Mutational analysis of a minibinder designed against an Aureivirga ester cyclase

The target was an ester cyclase from Aureivirga.

Target sequence: MASKKLEIVKSLVEEVFVKDNPDYMNEICTDDMESHFIIDELDKHDVDGIKTLNAILNQCFSNLKVEIEELFGEKDKVVLVLKFSGTHDKECFLGMKPKGKKIEFLTYDVFYFRKNLISFNRGITDVIHKLDMLE

Starting minibinder sequence: MSFSSRFKKKSSSKKRKYRKKLNRMMREIAEDMQEVLKEKMEKGKLNDSQINVLIRLVPIMANNDGPEDEEVIEELWKEVEELPRKVKK

Here is the predicted structure of the unmutated complex.
């Protein structure tokens, strides 16, 4: 049943990104969790991928906000679309110097579950396109 | 120079590697989402906004720097066309 898995992914968003508690990933993932992201800085191959995204966003943006755009699943897979927004006024983000601009981008993730733990995720993002629009 | 041009142009080898990775990952994600959407349709739980998630991936693919992006966009549209639809038979 997908409802428990949907609750786990909702909790991931709340604990990691809203509450800045990235170690929550260790509670909801298998020991051998594998992760792949299109952005090399985030492509850590384990739970550190999402933890690194959280850290980079907090290092680079003020007024960071995350919203769930889509959350649905069946069987052992959950699809999550997140919208991140904030003001880029802190550190360099993906090679772009901070210029005080508001940035908004999406991430698209699929989470695979083994029982009720995340065992794999794959993610892409439109962030490069969104940064391109600012210049 | 646009940001995406500078990001991708650290070397021509890196630009090509990024585009190949993007093409592969887009296909993998589209396949994952198609499988989920097919199961939801068989259970009568599918709605149009969930199908539209795949359509939102098109802007990620859109890159005005070269023709490889157009080919990837066309392949993504083919993946979307394979999704189950409510329109009937």
């Amino acid at each position: 049943m997908a409802s428990k898995k949907l609750e786990i992914v909702k909790s991931l968003v709340e604990e990691v990104f809203v509450k800045d508690n990235p170690d929550y990933m260790n509670e909801i993932c298998t020991d051998d969790m594998e992760s792949h992201f299109i952005i090399d800085e985030l492509d850590k191959h384990d739970v550190d991928g999402i933890k690194t995204l959280n850290a980079i966003l907090n290092q680079c943006f003020s007024n960071l906000k995350v919203e769930i755009e889509e959350l649905f699943g069946e069987k052992d897979k959950v699809v999550l679309v997140l919208k991140f927004s904030g003001t880029h006024d802190k550190e360099c983000f993906l090679g772009m110097k901070p210029k005080g601009k508001k940035i908004e981008f999406l991430t698209y993730d699929v989470f695979y579950f083994r029982k009720n733990l995340i065992s794999f995720n794959r993610g892409i993002t439109d962030v490069i396109h969104k940064l391109d629009m600012l210049e | 120079m646009s940001f995406s041009s500078r990001f991708k142009k650290k070397s021509s080898s890196k630009k090509r590697k990024y585009r190949k990775k993007l093409n592969r990952m887009m296909r993998e994600i589209a396949e994952d989402m198609q499988e989920v959407l097919k199961e939801k349709m068989e259970k009568g739980k599918l709605n149009d906004s969930q199908i539209n998630v795949l359509i939102r991936l098109v802007p990620i693919m859109a890159n005005n720097d070269g023709p490889e992006d157009e080919e990837v966009i066309e392949e993504l549209w083919k993946e979307v066309e394979e999704l189950p639809r409510k329109v009937k038979k």

All structures and binding outcomes described here were computed, and none was tested by experiment.

The first mutant carried M25H in helix 1 of the binder, where Met25 lay against the target's His36, Phe37, Ile38 and Ile124. Computed binding went down, and the starting design remained the incumbent. No reliable complex was predicted. A rigid, polar ring may have fitted this largely nonpolar patch less readily than flexible methionine in this background.

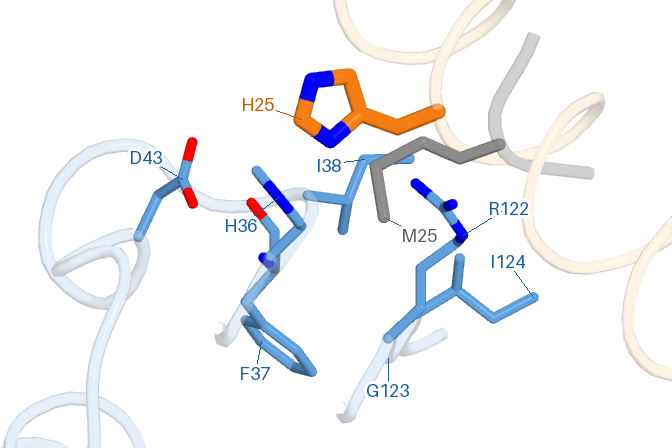
M25H, with the old side chain in gray, the new one in orange and target residues in blue, including His36, Phe37, Ile38 and Ile124. Here and below, any dashes link polar atoms that lie close in one sampled model; the description keeps to bonds found in a majority of the models.

Y18F removed the hydroxyl from binder Tyr18, a helix 1 residue that rested on target Ile38. The mutant scored below the starting design and was set aside. Its placement on the target was uncertain, and the contacts offered no explanation, since Tyr18 had made no hydrogen bond to the target.

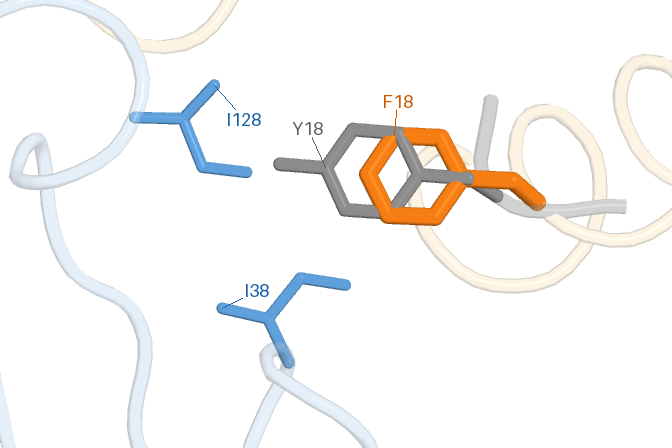
Y18F with target Ile38 and Ile128.

S5V/M25H/K40R altered three positions in helix 1. Binder Ser5 had no stable contact, Met25 occupied the patch around target Ile38 and Ile124, and Lys40 touched target Phe72 and formed a salt bridge with Glu74. Computed binding went up, and this mutant became the incumbent. Val5 stayed clear of the target. His25 touched His36, Phe37, Arg122 and Ile124 and hydrogen-bonded to the backbone of Gly123, while Arg40 kept the lysine's contacts and added a hydrogen bond to the backbone of Gly73. Elsewhere, binder Ser49 and Asn63 gained hydrogen bonds to target Glu70 and His129, respectively. The new polar anchors may have helped, but no single mutation could be credited, and M25H alone had been unfavorable.

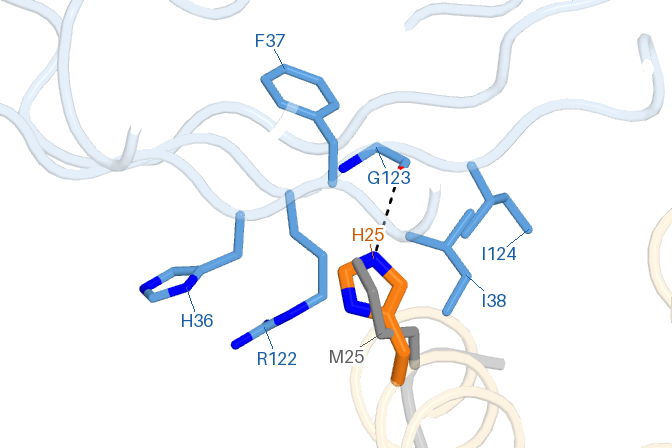
M25H with target His36, Phe37, Arg122, Gly123 and Ile124.

In helix 2, L57F replaced a binder leucine that contacted target Tyr108 and Ile124. The mutation was expected to enhance affinity and was carried forward. Phe57 kept both partners, and its broader, flat ring probably filled the space between these hydrophobic side chains more completely.

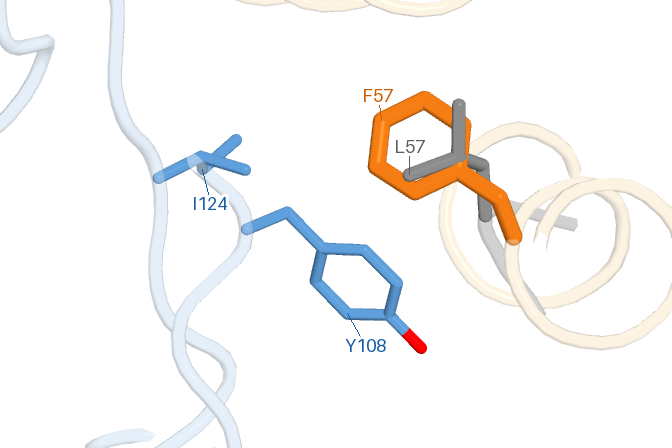
L57F with target Tyr108 and Ile124.

Y18F was then made in this newer background, where binder Tyr18 still lay on target Ile38. The mutant scored above the incumbent and replaced it. Phe18 kept the Ile38 contact. A purely nonpolar ring is a reasonable partner for isoleucine, but the contacts did not explain why the same mutation had earlier been unfavorable. Its effect evidently depended on the rest of the binder.

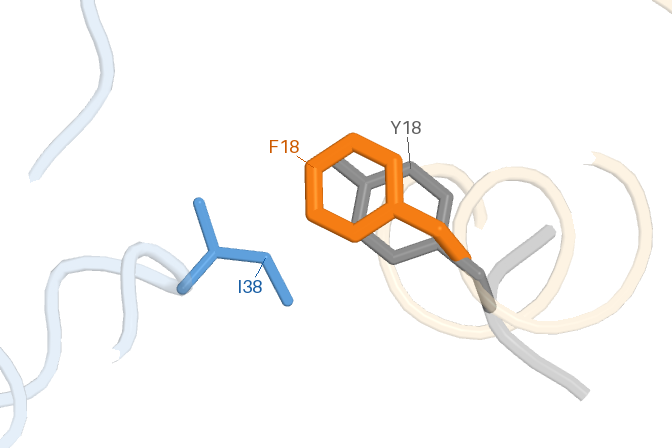
Y18F with target Ile38.

Near the binder's N terminus, F3I replaced a phenylalanine that now touched target Ile39, Glu41 and Leu94. Computed binding was essentially unchanged, and the incumbent was kept. Ile3 made no persistent contact, suggesting that the phenylalanine had contributed little.

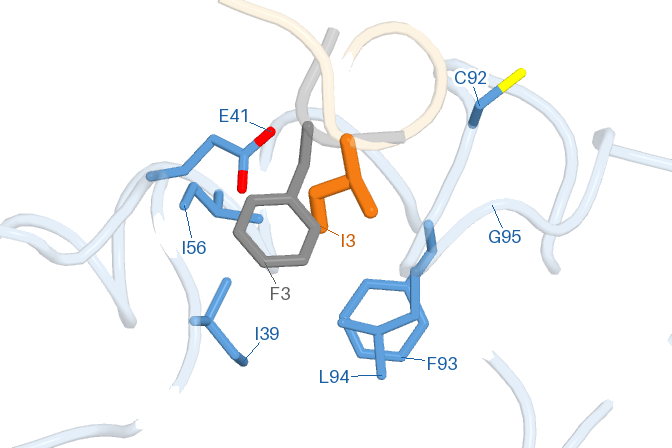
F3I with target Ile39, Glu41 and Leu94.

F18L/K21M/I29W changed binder Phe18 and Lys21, both against target Ile38, and Ile29, which sat on the target strand formed by Arg122, Gly123 and Ile124. Computed binding fell sharply, and the mutant was discarded. It could not be placed reliably on the target. Tryptophan may have been too large to let the helix lie close to the strand, although the changes beside Ile38 could also have been responsible.

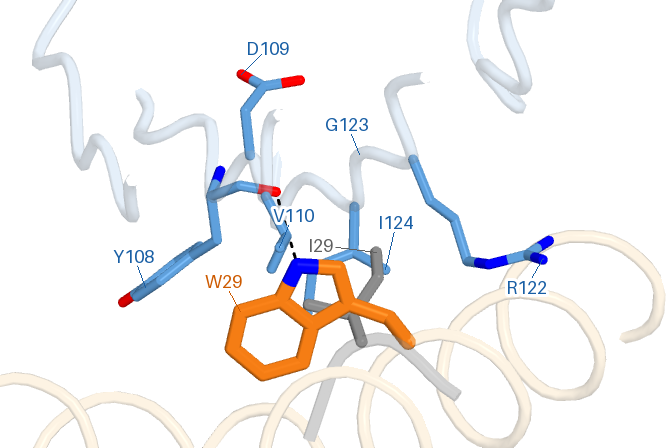
I29W with target Tyr108, Val110, Arg122, Gly123 and Ile124.

Q50S/V53F/N64T lay entirely in helix 2. Binder Gln50 touched target Phe72, Val53 nestled among Glu70, Phe72, Val81 and Tyr108, and Asn64 met His129. The combination was expected to reduce affinity greatly and was not retained. The prediction gave no dependable binding mode. Crowding by phenylalanine at the enclosed position 53 was a plausible cause, but was not separated from the other mutations.

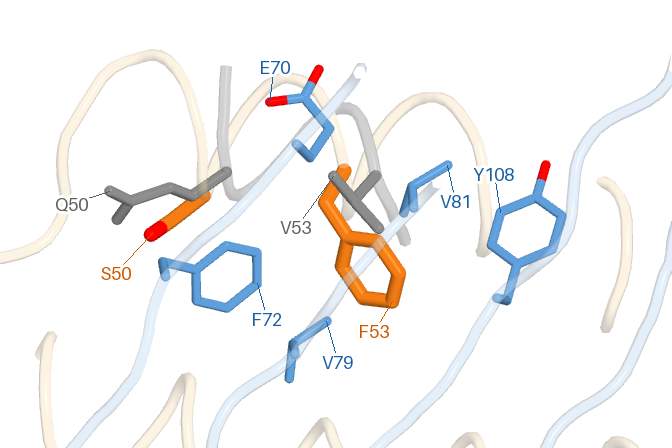
V53F and Q50S with target Glu70, Phe72, Val81 and Tyr108.

R56I/N63Q, also in helix 2, replaced binder Arg56, which only grazed target Leu106 and Tyr108, and Asn63, which contacted His129. This mutant scored far below the incumbent and was dropped. No well-defined complex emerged, and the modest contacts of the original residues did not account for so large a loss.

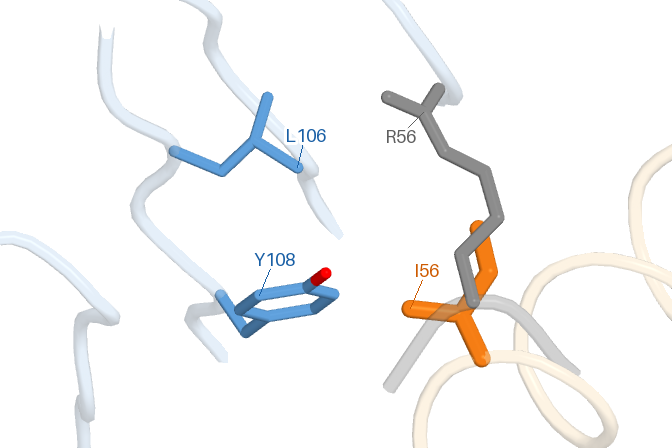
R56I with target Leu106 and Tyr108.

K15R/E35Q/V53I involved binder Lys15, which had no regular partner, Glu35, which formed a salt bridge with target Lys77, and Val53, in its niche by Phe72, Val81 and Tyr108. Computed binding went down steeply, so the incumbent stood. The bound arrangement was left unresolved. Glutamine lacks the charge needed to pair with Lys77, and even one extra carbon may have crowded position 53. Either could have contributed.

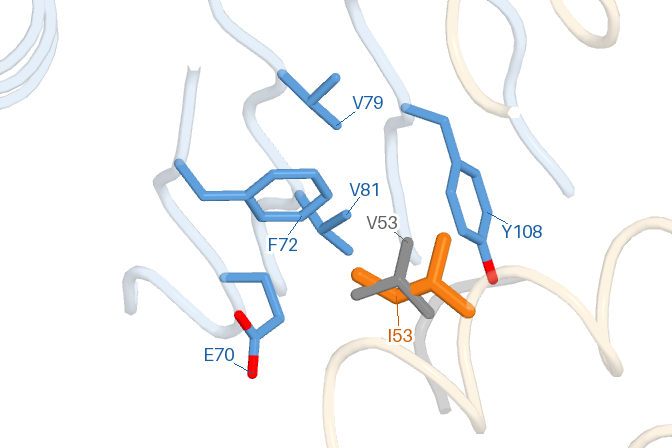
V53I with target Glu70, Phe72, Val81 and Tyr108.

E28D/L37G shortened two side chains of helix 1. Binder Glu28 lay along target Arg122 and formed a salt bridge with it, and Leu37 touched Phe72. A large reduction in affinity was predicted, and neither mutation was kept. The binder shifted on the target. Asp28 still touched Arg122 but no longer formed the salt bridge, Gly37 lost Phe72, and binder Lys45 lost its salt bridge with Glu74. Aspartate was probably too short for the ion pair, while glycine removed a hydrophobic contact and may have loosened the helix.

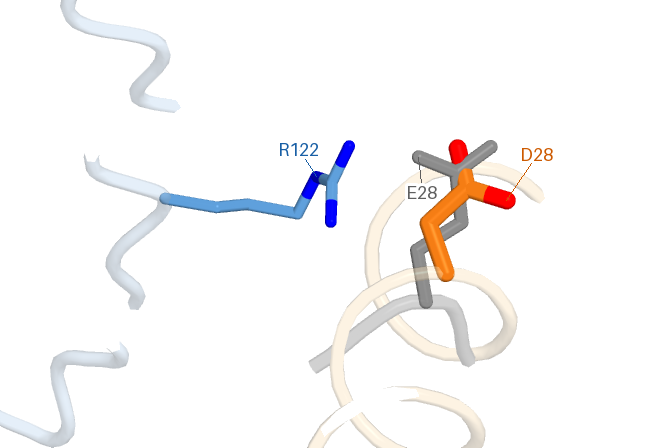
E28D with target Arg122.

I29A/D32S targeted the middle of the helix 1 binding face. Binder Ile29 covered target Arg122 through Ile124, and Asp32 formed salt bridges with Lys77 and Arg122, hydrogen-bonded to Tyr112 and touched Val110. The mutant scored well below the incumbent and was rejected. No trustworthy complex was obtained. Alanine presumably left a gap over the strand, and neutral serine could not balance the neighboring positive charges, though their shares of the loss were unknown.

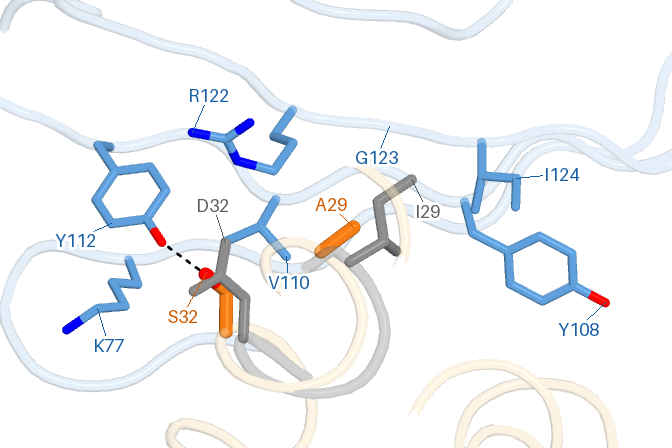
D32S and I29A with target Lys77, Val110, Tyr112, Arg122, Gly123 and Ile124.

In S2E/S4L/L22F, the residues replaced were binder Ser2, which brushed target Cys92, Ser4, which touched Gly95, and Leu22, which lay on Ile38. Computed binding dropped markedly, leaving the incumbent in place. Glu2 made a backbone hydrogen bond to Glu41, Leu4 contacted Leu94 and Met96 and formed a backbone-to-backbone hydrogen bond with Leu94, and Phe22 reached Ile124 as well as Ile38. However, binder Asp32 lost its salt bridge with target Arg122. The peripheral gains may have come at the expense of the central fit.

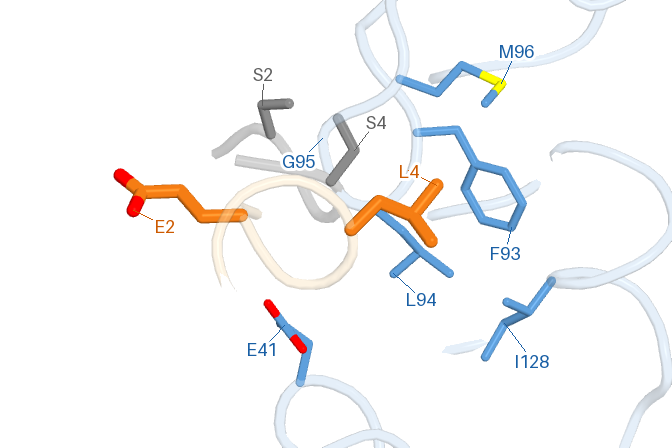
S4L and S2E, with the old binder laid onto the new pose, beside target Glu41, Leu94, Gly95 and Met96.

S4N changed only binder Ser4, the neighbor of target Gly95. The mutant scored about level with the incumbent and was not adopted. Asn4 had no lasting contact with the target, again suggesting that the N terminus was loosely held and added little.

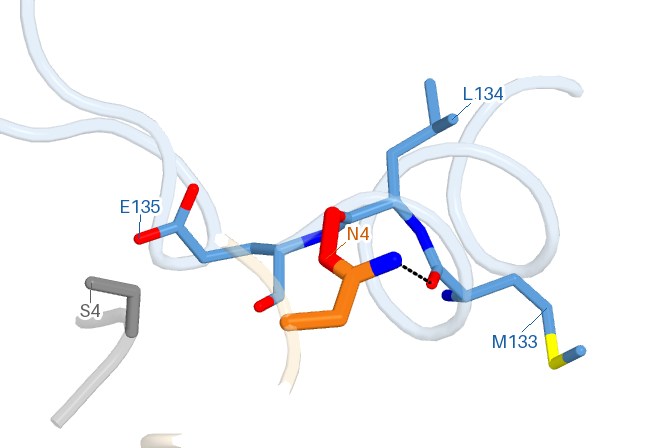
S4N, with the old binder laid onto the new pose, beside target Met133, Leu134 and Glu135.

I29D placed a carboxylate where binder Ile29 lay over target Arg122, Gly123 and Ile124. It was expected to reduce affinity severely and was discarded. The binder no longer had a credible position on the target. Despite the nearby arginine, this site probably required nonpolar bulk, and burying a charge there would be costly. The earlier mutants containing alanine or tryptophan were consistent with a preference for a medium-sized hydrophobic residue.

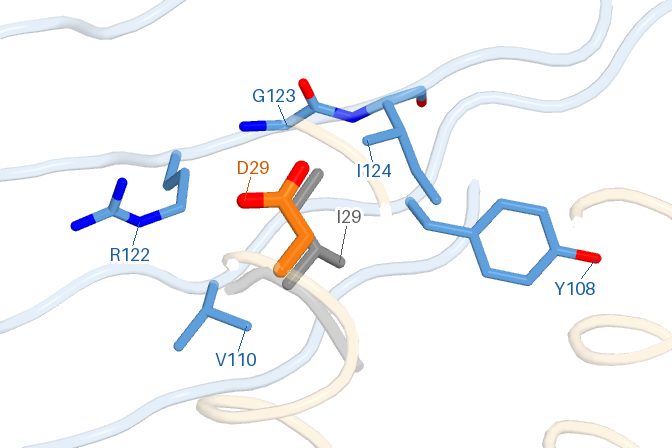
I29D with target Tyr108, Val110, Arg122, Gly123 and Ile124.

E39L/N63K changed one residue in each helix. Binder Glu39 lay against target Glu74 and Lys75 and formed a salt bridge with the latter, while Asn63 touched His129. Computed binding rose, making this mutant the incumbent. Leu39 stayed against Glu74 and Lys75 without the salt bridge, and Lys63 still contacted His129. Removing a negative charge beside Glu74 may have relieved repulsion, but the contacts showed no clear gain and neither mutation was tested alone.

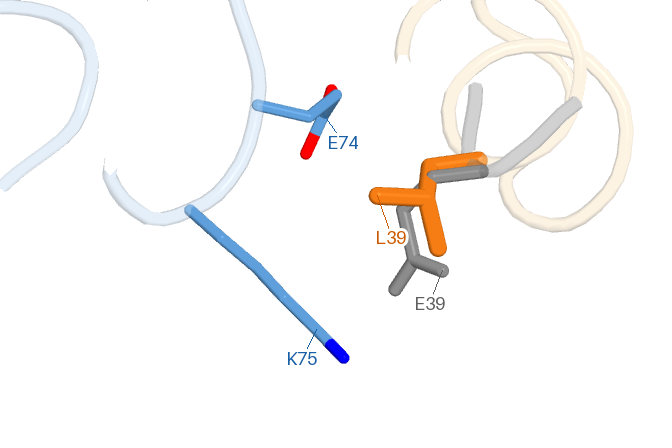
E39L with target Glu74 and Lys75.

V36R replaced the helix 1 valine that fitted against target Phe72, Gly73 and Val79. The mutant scored far below the incumbent and was not kept. No convincing complex was predicted. A long, charged side chain was probably incompatible with this tight, nonpolar site, which also lay near the positive target residue Lys77.

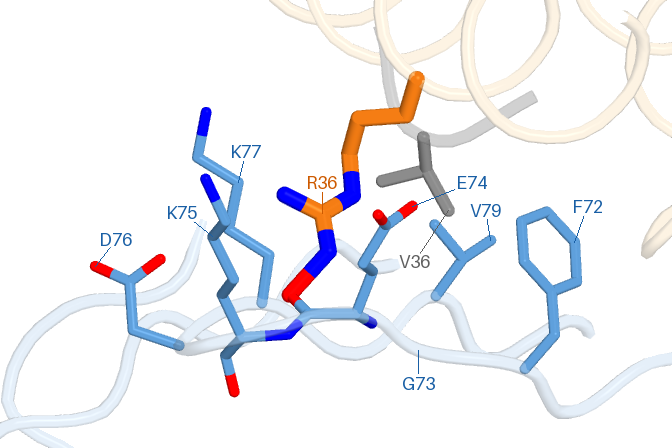
V36R with target Phe72, Gly73, Lys77 and Val79.

The best design overall was therefore S5V/Y18F/M25H/E39L/K40R/L57F/N63K. Its computed binding was far above that of the starting design, and its interface was predicted with confidence.

Final minibinder sequence: MSFSVRFKKKSSSKKRKFRKKLNRHMREIAEDMQEVLKLRMEKGKLNDSQINVLIRFVPIMAKNDGPEDEEVIEELWKEVEELPRKVKK

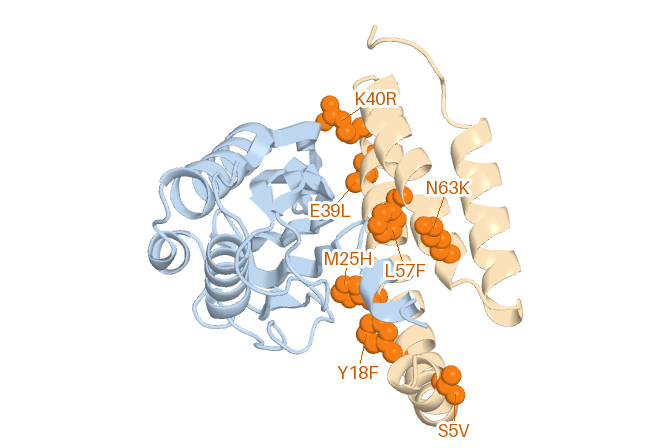
The final complex, with the target in pale blue, the binder in pale orange and side chains that differ from the start as orange spheres.

Taken together, the predictions favored a closely fitted hydrophobic face across both binder helices. This meant isoleucine at position 29 over target Arg122 through Ile124, valine at 36 against Phe72 and Val79, and, less certainly, leucine at 37 by Phe72 and valine at 53 by Val81 and Tyr108. Phenylalanine was favored at 57, against target Tyr108 and Ile124. Phe18 beside target Ile38 and His25 bonded to the Gly123 backbone were favorable only in the company of other mutations.

Around this face, the predictions favored complementary charges, with binder Glu28, Asp32 and Glu35 facing target Arg122 and Lys77, and Arg40, Lys43 and Lys45 facing Glu74, although these pairs were not tested individually. The salt bridge from position 39 to target Lys75 appeared dispensable, as did the contacts of binder residues 3 and 4. The clearest changes to avoid were aspartate at 29 and arginine at 36. The combined mutants also argued against changing the size of residue 29, enlarging residue 53, placing glycine at 37, and shortening or neutralizing the acidic side chains at 28, 32 and 35.